# A nanobody against the FKBP-type domain of trigger factor

The binder covers a patch of aromatic side chains, bordered by loops, on the FKBP-type PPIase domain of trigger factor from Bacillus mycoides. It is a nanobody and meets this surface mainly through its CDR2 and CDR3 loops.

Target sequence: GDTAVIDFEGFVDGEAFEGGKGENYSLAIGSGTFIPGFEEQVIGLKSGDSKEVEVSFPEEYHAAELAGKPATFKVTIHEIKTKELP

Starting binder: EVQLLESGGGEVQPGGSLRLSCAASGFSVDDNDMSWYRQAPGKQREWVSTIEYFGGIYYAESVKGRFTISRDNAKNTLYLQMSSLRAEDTAVYYCAKPRGIYGSAKTSDIDYWGQGTLVTVKP

Here is the predicted structure of the unmutated complex.
Amino acid sequence: GDTAVIDFEGFVDGEAFEGGKGENYSLAIGSGTFIPGFEEQVIGLKSGDSKEVEVSFPEEYHAAELAGKPATFKVTIHEIKTKELP
Amino acid sequence: EVQLLESGGGEVQPGGSLRLSCAASGFSVDDNDMSWYRQAPGKQREWVSTIEYFGGIYYAESVKGRFTISRDNAKNTLYLQMSSLRAEDTAVYYCAKPRGIYGSAKTSDIDYWGQGTLVTVKP
Repeated sequence: GDTAVIDFEGFVDGEAFEGGKGENYSLAIGSGTFIPGFEEQVIGLKSGDSKEVEVSFPEEYHAAELAGKPATFKVTIHEIKTKELP
Repeated sequence: EVQLLESGGGEVQPGGSLRLSCAASGFSVDDNDMSWYRQAPGKQREWVSTIEYFGGIYYAESVKGRFTISRDNAKNTLYLQMSSLRAEDTAVYYCAKPRGIYGSAKTSDIDYWGQGTLVTVKP
């Protein structure tokens, strides 16, 4: 899998939430390192692309006020790094 | 070569305090969500606390107000300060590195576990 270096800002019920903004986060595509459904929506995007990614927090998420809620993340792709394999 | 090494466990009287440490190598605690879990004899491993990469700090209801999670970036170390300890807190405590961020508390979402440190609260 590739790695996408992204900026994101998350919204629940139309409002930005504390801890929902990140810059230059390295997301390994196919690793499951973000909320389920997130990485699938950034597949095929290129450096400089932006997309509103729609996901839901897991029902078992530790923050009760966010658990199971739909969220929109405004994502900007800075860079796509292709993983070289031997 | 990710490693998580817990320390600070031991025996304590009810109402006592302990501080657990987790020395990490192979990654930066500051760049990851980090969690503590515990497993009492005969029970499933359960989530205790998480400190998120982007600043959120959360506790299981059973430990709120008694436990404090923190980290020291210079020492690449995660801590759990435990106070007002009760017999029900007796367990092996595990440091955990979740696979990513905003993930569930399920143990299946954990990439790396430490070996654990035993905390025994005497009757």

All structures and binding effects described here are computed, with none measured. Numbering runs sequentially along each chain, without an antibody scheme. Each mutant is compared with its parent, the best design so far.

## F54S

Problem: What happens when the binder's F54, in CDR2, becomes serine?

Solution: The modelled interface holds about level, and the parent stays. F54 lies against target F8, G19, G22 and Y25, while the serine cannot be placed reliably. The contacts do not explain why losing the ring costs so little.

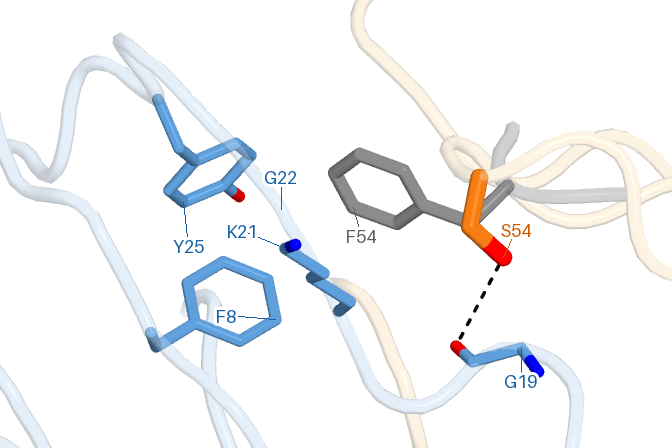
F54S near target F8, G19, G22 and Y25, with the old side chain gray, the new one orange and target residues blue. Here and below, any dashes link polar atoms that lie close in one sampled model; only those that persist from model to model count as bonds in the text.

## E52F

Problem: How does phenylalanine fare in place of E52 in CDR2?

Solution: There is no clear change, so E52 remains. Its hydrogen bonds to target Y61 and H62 give way to packing against those residues and A63. Binder Y58 and Y102 gain hydrogen bonds, while CDR3 loses packing against target E60 and Y61. Gains and losses may cancel.

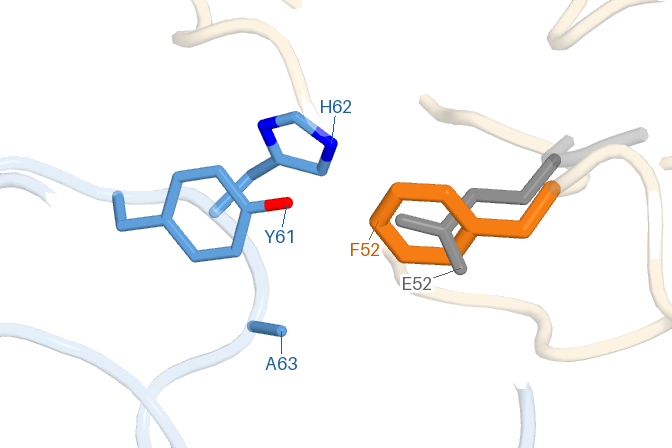
E52F beside target Y61, H62 and A63.

## D33Y

Problem: What does tyrosine do at D33 in CDR1?

Solution: The modelled interface deteriorates, and the substitution is dropped. The aspartate has no consistent target contact and the tyrosine's placement is uncertain, so the contacts offer no explanation.

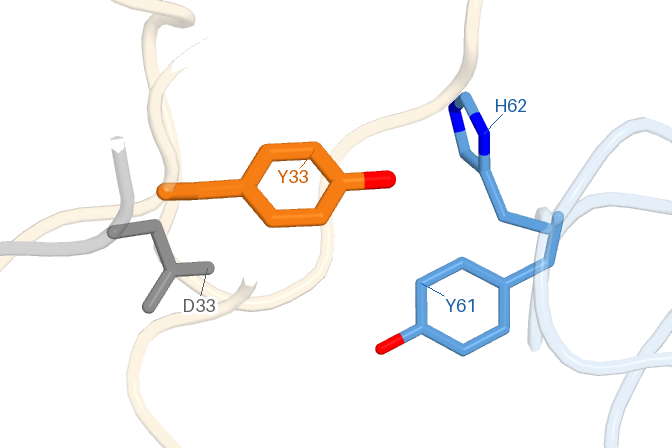
D33Y with target Y61 and H62.

## Y102P

Problem: What follows from replacing Y102 in CDR3 with proline?

Solution: This mutant has a poorer modelled interface, so Y102 stays. The tyrosine nestles among target F8, F34, I35, F57, Y61 and F73 and hydrogen-bonds to the G19 backbone. Proline, whose position is unresolved, is probably too short to fill this hydrophobic pocket.

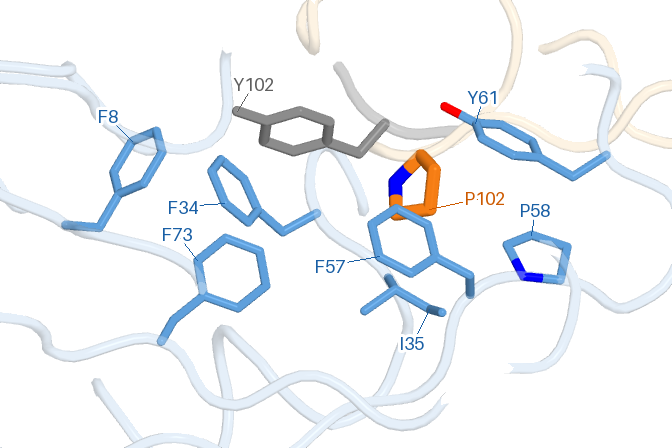
Y102P among target F8, F34, I35, F57, Y61 and F73.

## K106Y

Problem: How does the design respond to tyrosine at K106 in CDR3?

Solution: Its modelled interface deteriorates, and lysine is retained. K106 rests against target E60, whereas tyrosine has no dependable placement. Losing a positive charge beside that glutamate may be the cost.

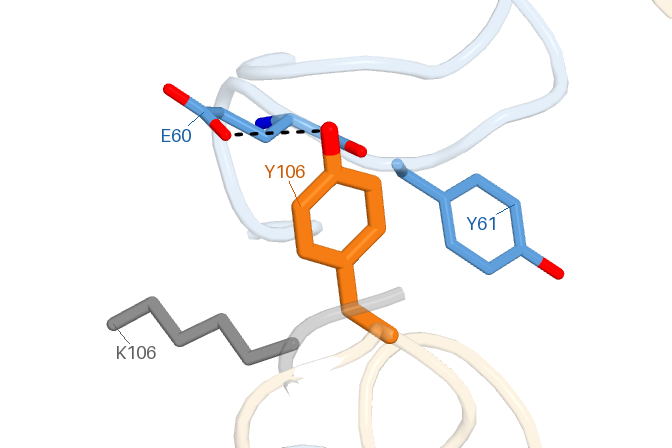
K106Y near target E60 and Y61.

## Y102Q

Problem: What if the binder's Y102 becomes glutamine?

Solution: The modelled interface worsens, leaving the parent in place. Where glutamine sits is unclear. It can form hydrogen bonds, but presumably cannot replace the broad ring that lies among the target's aromatic residues.

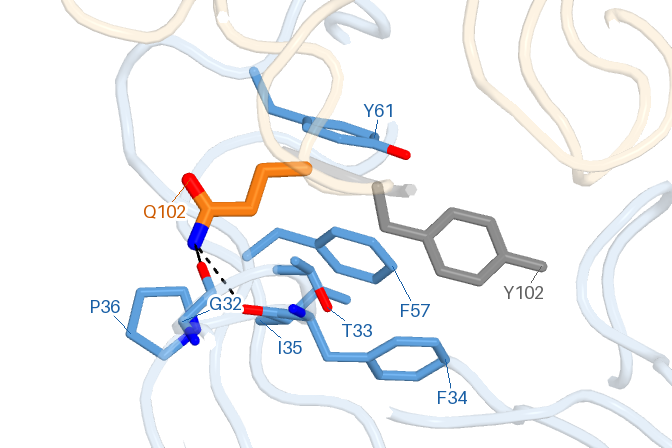
Y102Q with target F34, I35, F57 and Y61.

## S104T

Problem: What is the effect of threonine at S104 in CDR3?

Solution: The modelled interface is essentially unchanged, and serine stays. Both residues touch target P58 and E60, so the extra methyl group seems to add little. Binder E52 loses its hydrogen bond to target H62.

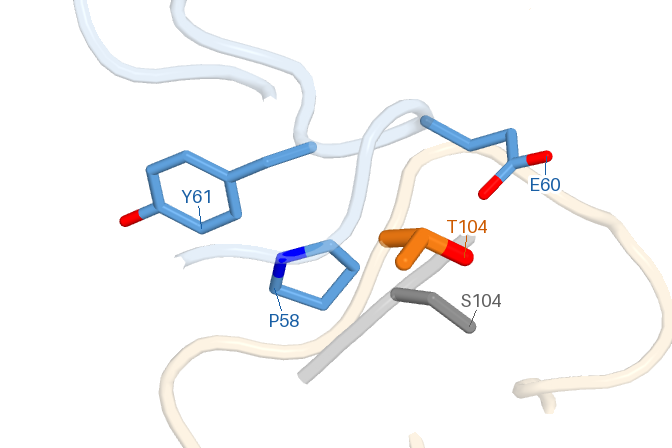
S104T beside target P58, E60 and Y61.

## Y102H

Problem: How does histidine compare with the binder's Y102?

Solution: With histidine the modelled interface deteriorates, so tyrosine is kept. The smaller, more polar ring cannot be located with confidence. Taken with proline and glutamine, this suggests that the pocket prefers a large aromatic, perhaps also for tyrosine's hydrogen bond to target G19.

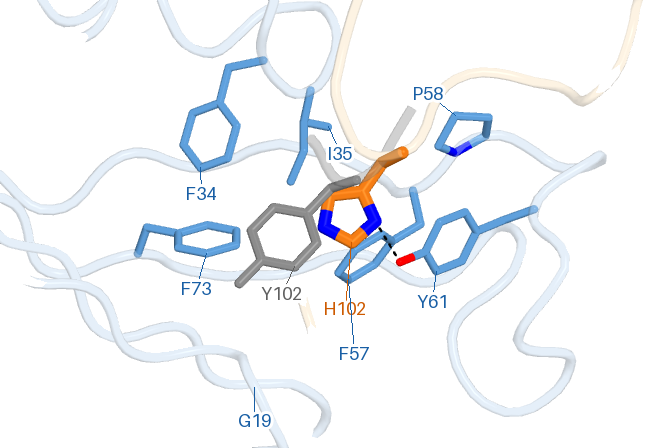
Y102H among target G19, F34, I35, F57, Y61 and F73.

## I101M

Problem: What comes of exchanging I101 in CDR3 for methionine?

Solution: The result is about even, and the parent stands. Methionine preserves the packing against target Y25 and the backbone hydrogen bond with T33, which may be enough. It loses contact with target F34, and binder Y102 loses target F73.

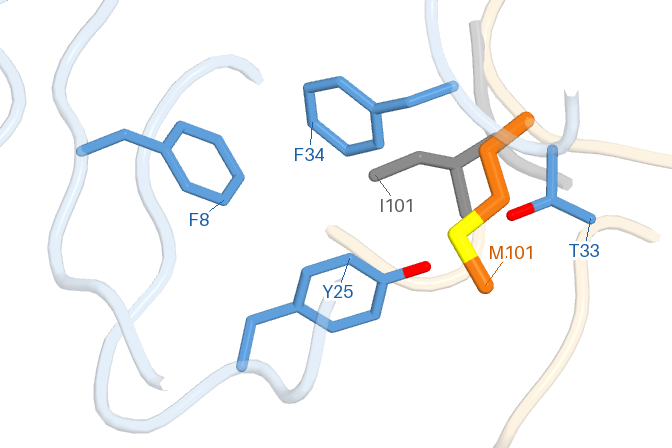
I101M near target Y25, T33 and F34.

## G100E

Problem: What happens when G100 in CDR3 becomes glutamate?

Solution: The modelled interface improves, and this mutant becomes the parent. Glycine only grazes target T33, while glutamate lies against T33 and P36. Binder I101 gains a backbone hydrogen bond with target I35, and binder E52 and F54 add packing against target H62 and F34 respectively, although binder S104 loses target E60. A side chain here plausibly helps seat CDR3 along the target loop.

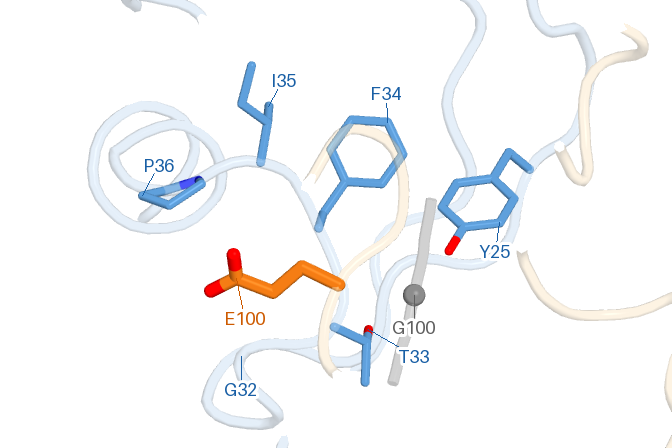
G100E along target T33, F34, I35 and P36.

## G103N

Problem: How does asparagine fare at G103 in CDR3?

Solution: The modelled interface deteriorates sharply, so glycine remains. G103 just brushes target P58, Y61 and H62, and asparagine has no reliable placement. The loop may need glycine's small size or its unusual backbone angles.

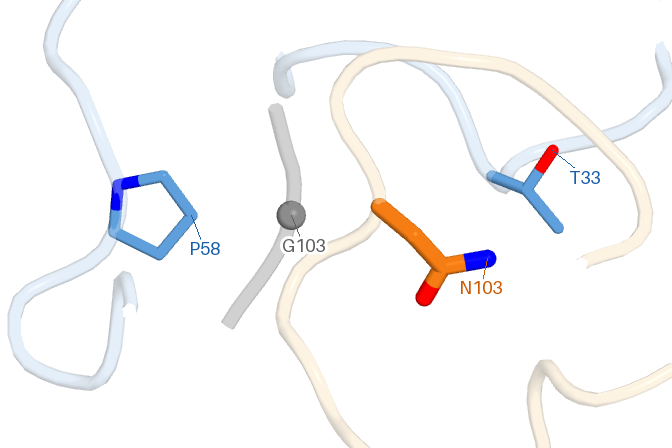
G103N with target T33 and P58.

## E100R

Problem: What does reversing the charge of the binder's E100 with arginine do?

Solution: It improves the modelled interface, and R100 is carried forward. Arginine keeps the contacts with target T33 and P36, adds packing against G32 and F34, and hydrogen-bonds to the backbones of that added pair. Since both charges do better than glycine, reach probably matters, with arginine also able to donate hydrogen bonds to backbone carbonyls.

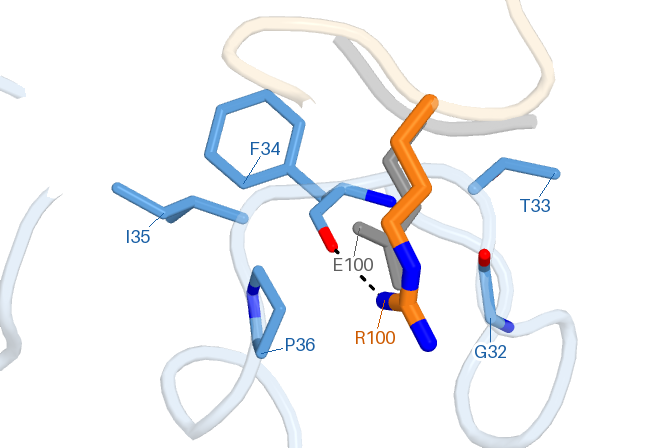
E100R along target G32, T33, F34 and P36.

## S104Q

Problem: What if the binder's S104 becomes glutamine?

Solution: A large deterioration of the modelled interface follows, and serine is kept. Serine sits against target P58, whereas glutamine merely skims Y61. Binder E52 and R100 also lose packing against target H62 and F34 respectively. As threonine is tolerated in the earlier parent, length is the likely difficulty.

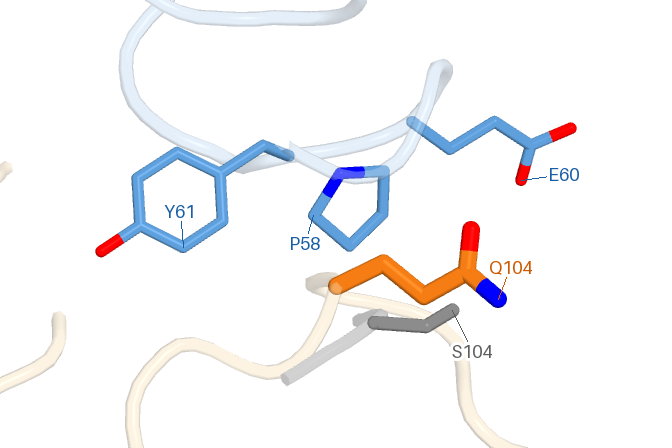
S104Q beside target P58, E60 and Y61.

## G56L

Problem: What is the effect of leucine at G56 in CDR2?

Solution: The modelled interface deteriorates, and leucine is discarded. Glycine hardly reaches target G19, while leucine presses against E18 and G19. The added contact may be a poor match, putting a greasy side chain beside an acidic residue, or CDR2 may need glycine's flexibility.

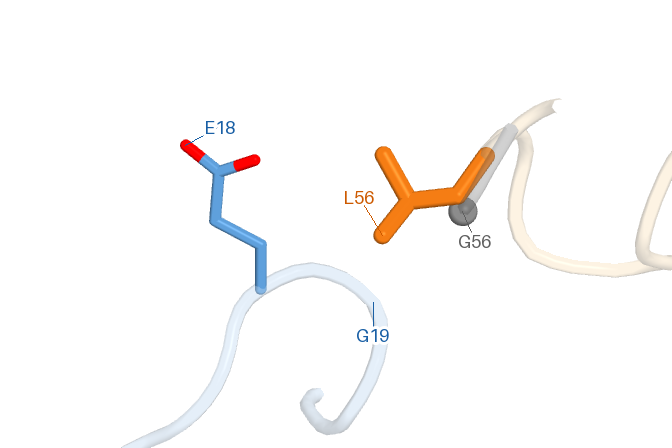
G56L near target E18 and G19.

## A105T

Problem: How does threonine compare with A105 in CDR3?

Solution: Threonine improves the modelled interface and joins R100 in the parent. It keeps alanine's backbone-to-backbone hydrogen bond with target E60, adds a side-chain bond to that backbone, and fits against target Y61 and H62. Its hydroxyl and methyl groups apparently outweigh the packing that binder Y102 loses against target Y61.

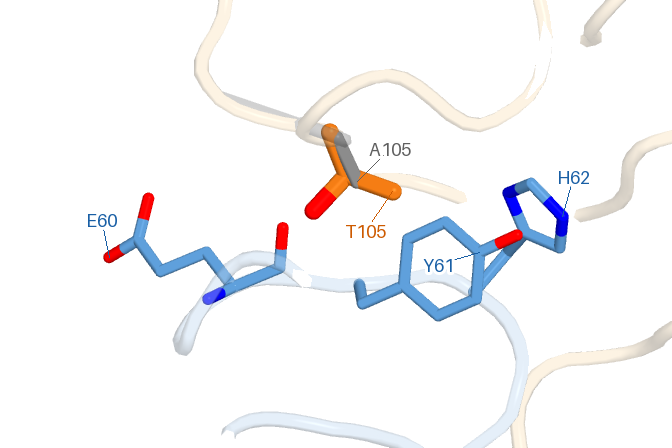
A105T beside target E60, Y61 and H62.

## T105G

Problem: What follows when the binder's T105 becomes glycine?

Solution: The modelled interface deteriorates greatly, so T105 stays. The backbone bond with target E60 survives, but the side-chain bond and the packing against Y61 and H62 vanish. Binder Y102 regains target Y61, while binder E52 loses packing against target H62. Backbone pairing alone seems insufficient, and glycine may also loosen the loop.

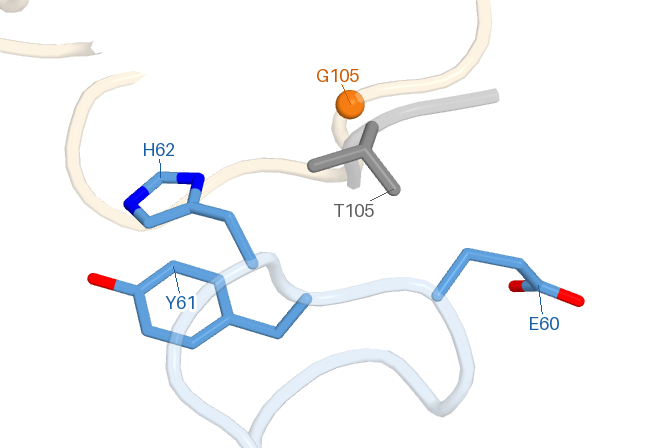
T105G beside target E60, Y61 and H62.

## G100R+A105T

The best design overall carries G100R+A105T. Its modelled interface is much improved over the start, though the predicted interface is only moderately confident.

Final binder: EVQLLESGGGEVQPGGSLRLSCAASGFSVDDNDMSWYRQAPGKQREWVSTIEYFGGIYYAESVKGRFTISRDNAKNTLYLQMSSLRAEDTAVYYCAKPRRIYGSTKTSDIDYWGQGTLVTVKP

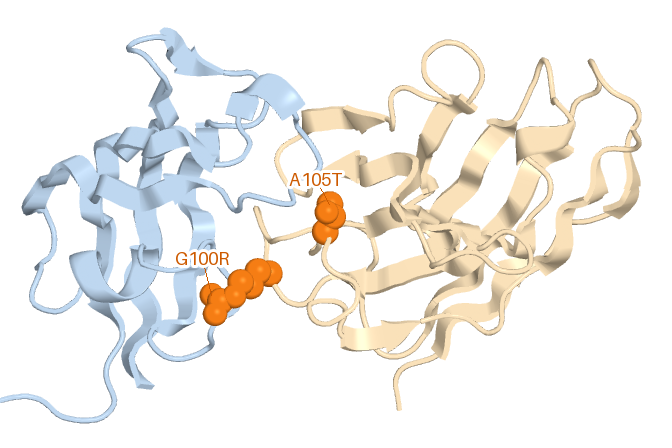
The final complex, with the target pale blue, the binder pale orange and the side chains of G100R+A105T as orange spheres.

## What this target wants

The predictions favor a CDR3 with tyrosine at 102 in the target's hydrophobic pocket, flanked by side chains that both pack and hydrogen-bond to target backbone. Arginine at 100 does this along the target loop from G32 to P36, and threonine at 105 does it from E60 to H62.

Elsewhere in the binder, they favor glycine at 56 and 103, a small residue at 104, and lysine over tyrosine at 106. Position 101 accepts isoleucine or methionine, and 52 and 54 each tolerate the one substitution tried. The changes predicted to be worth avoiding are shrinking Y102, putting longer side chains at 56, 103 or 104, removing the side chain at 105, and placing tyrosine at 33.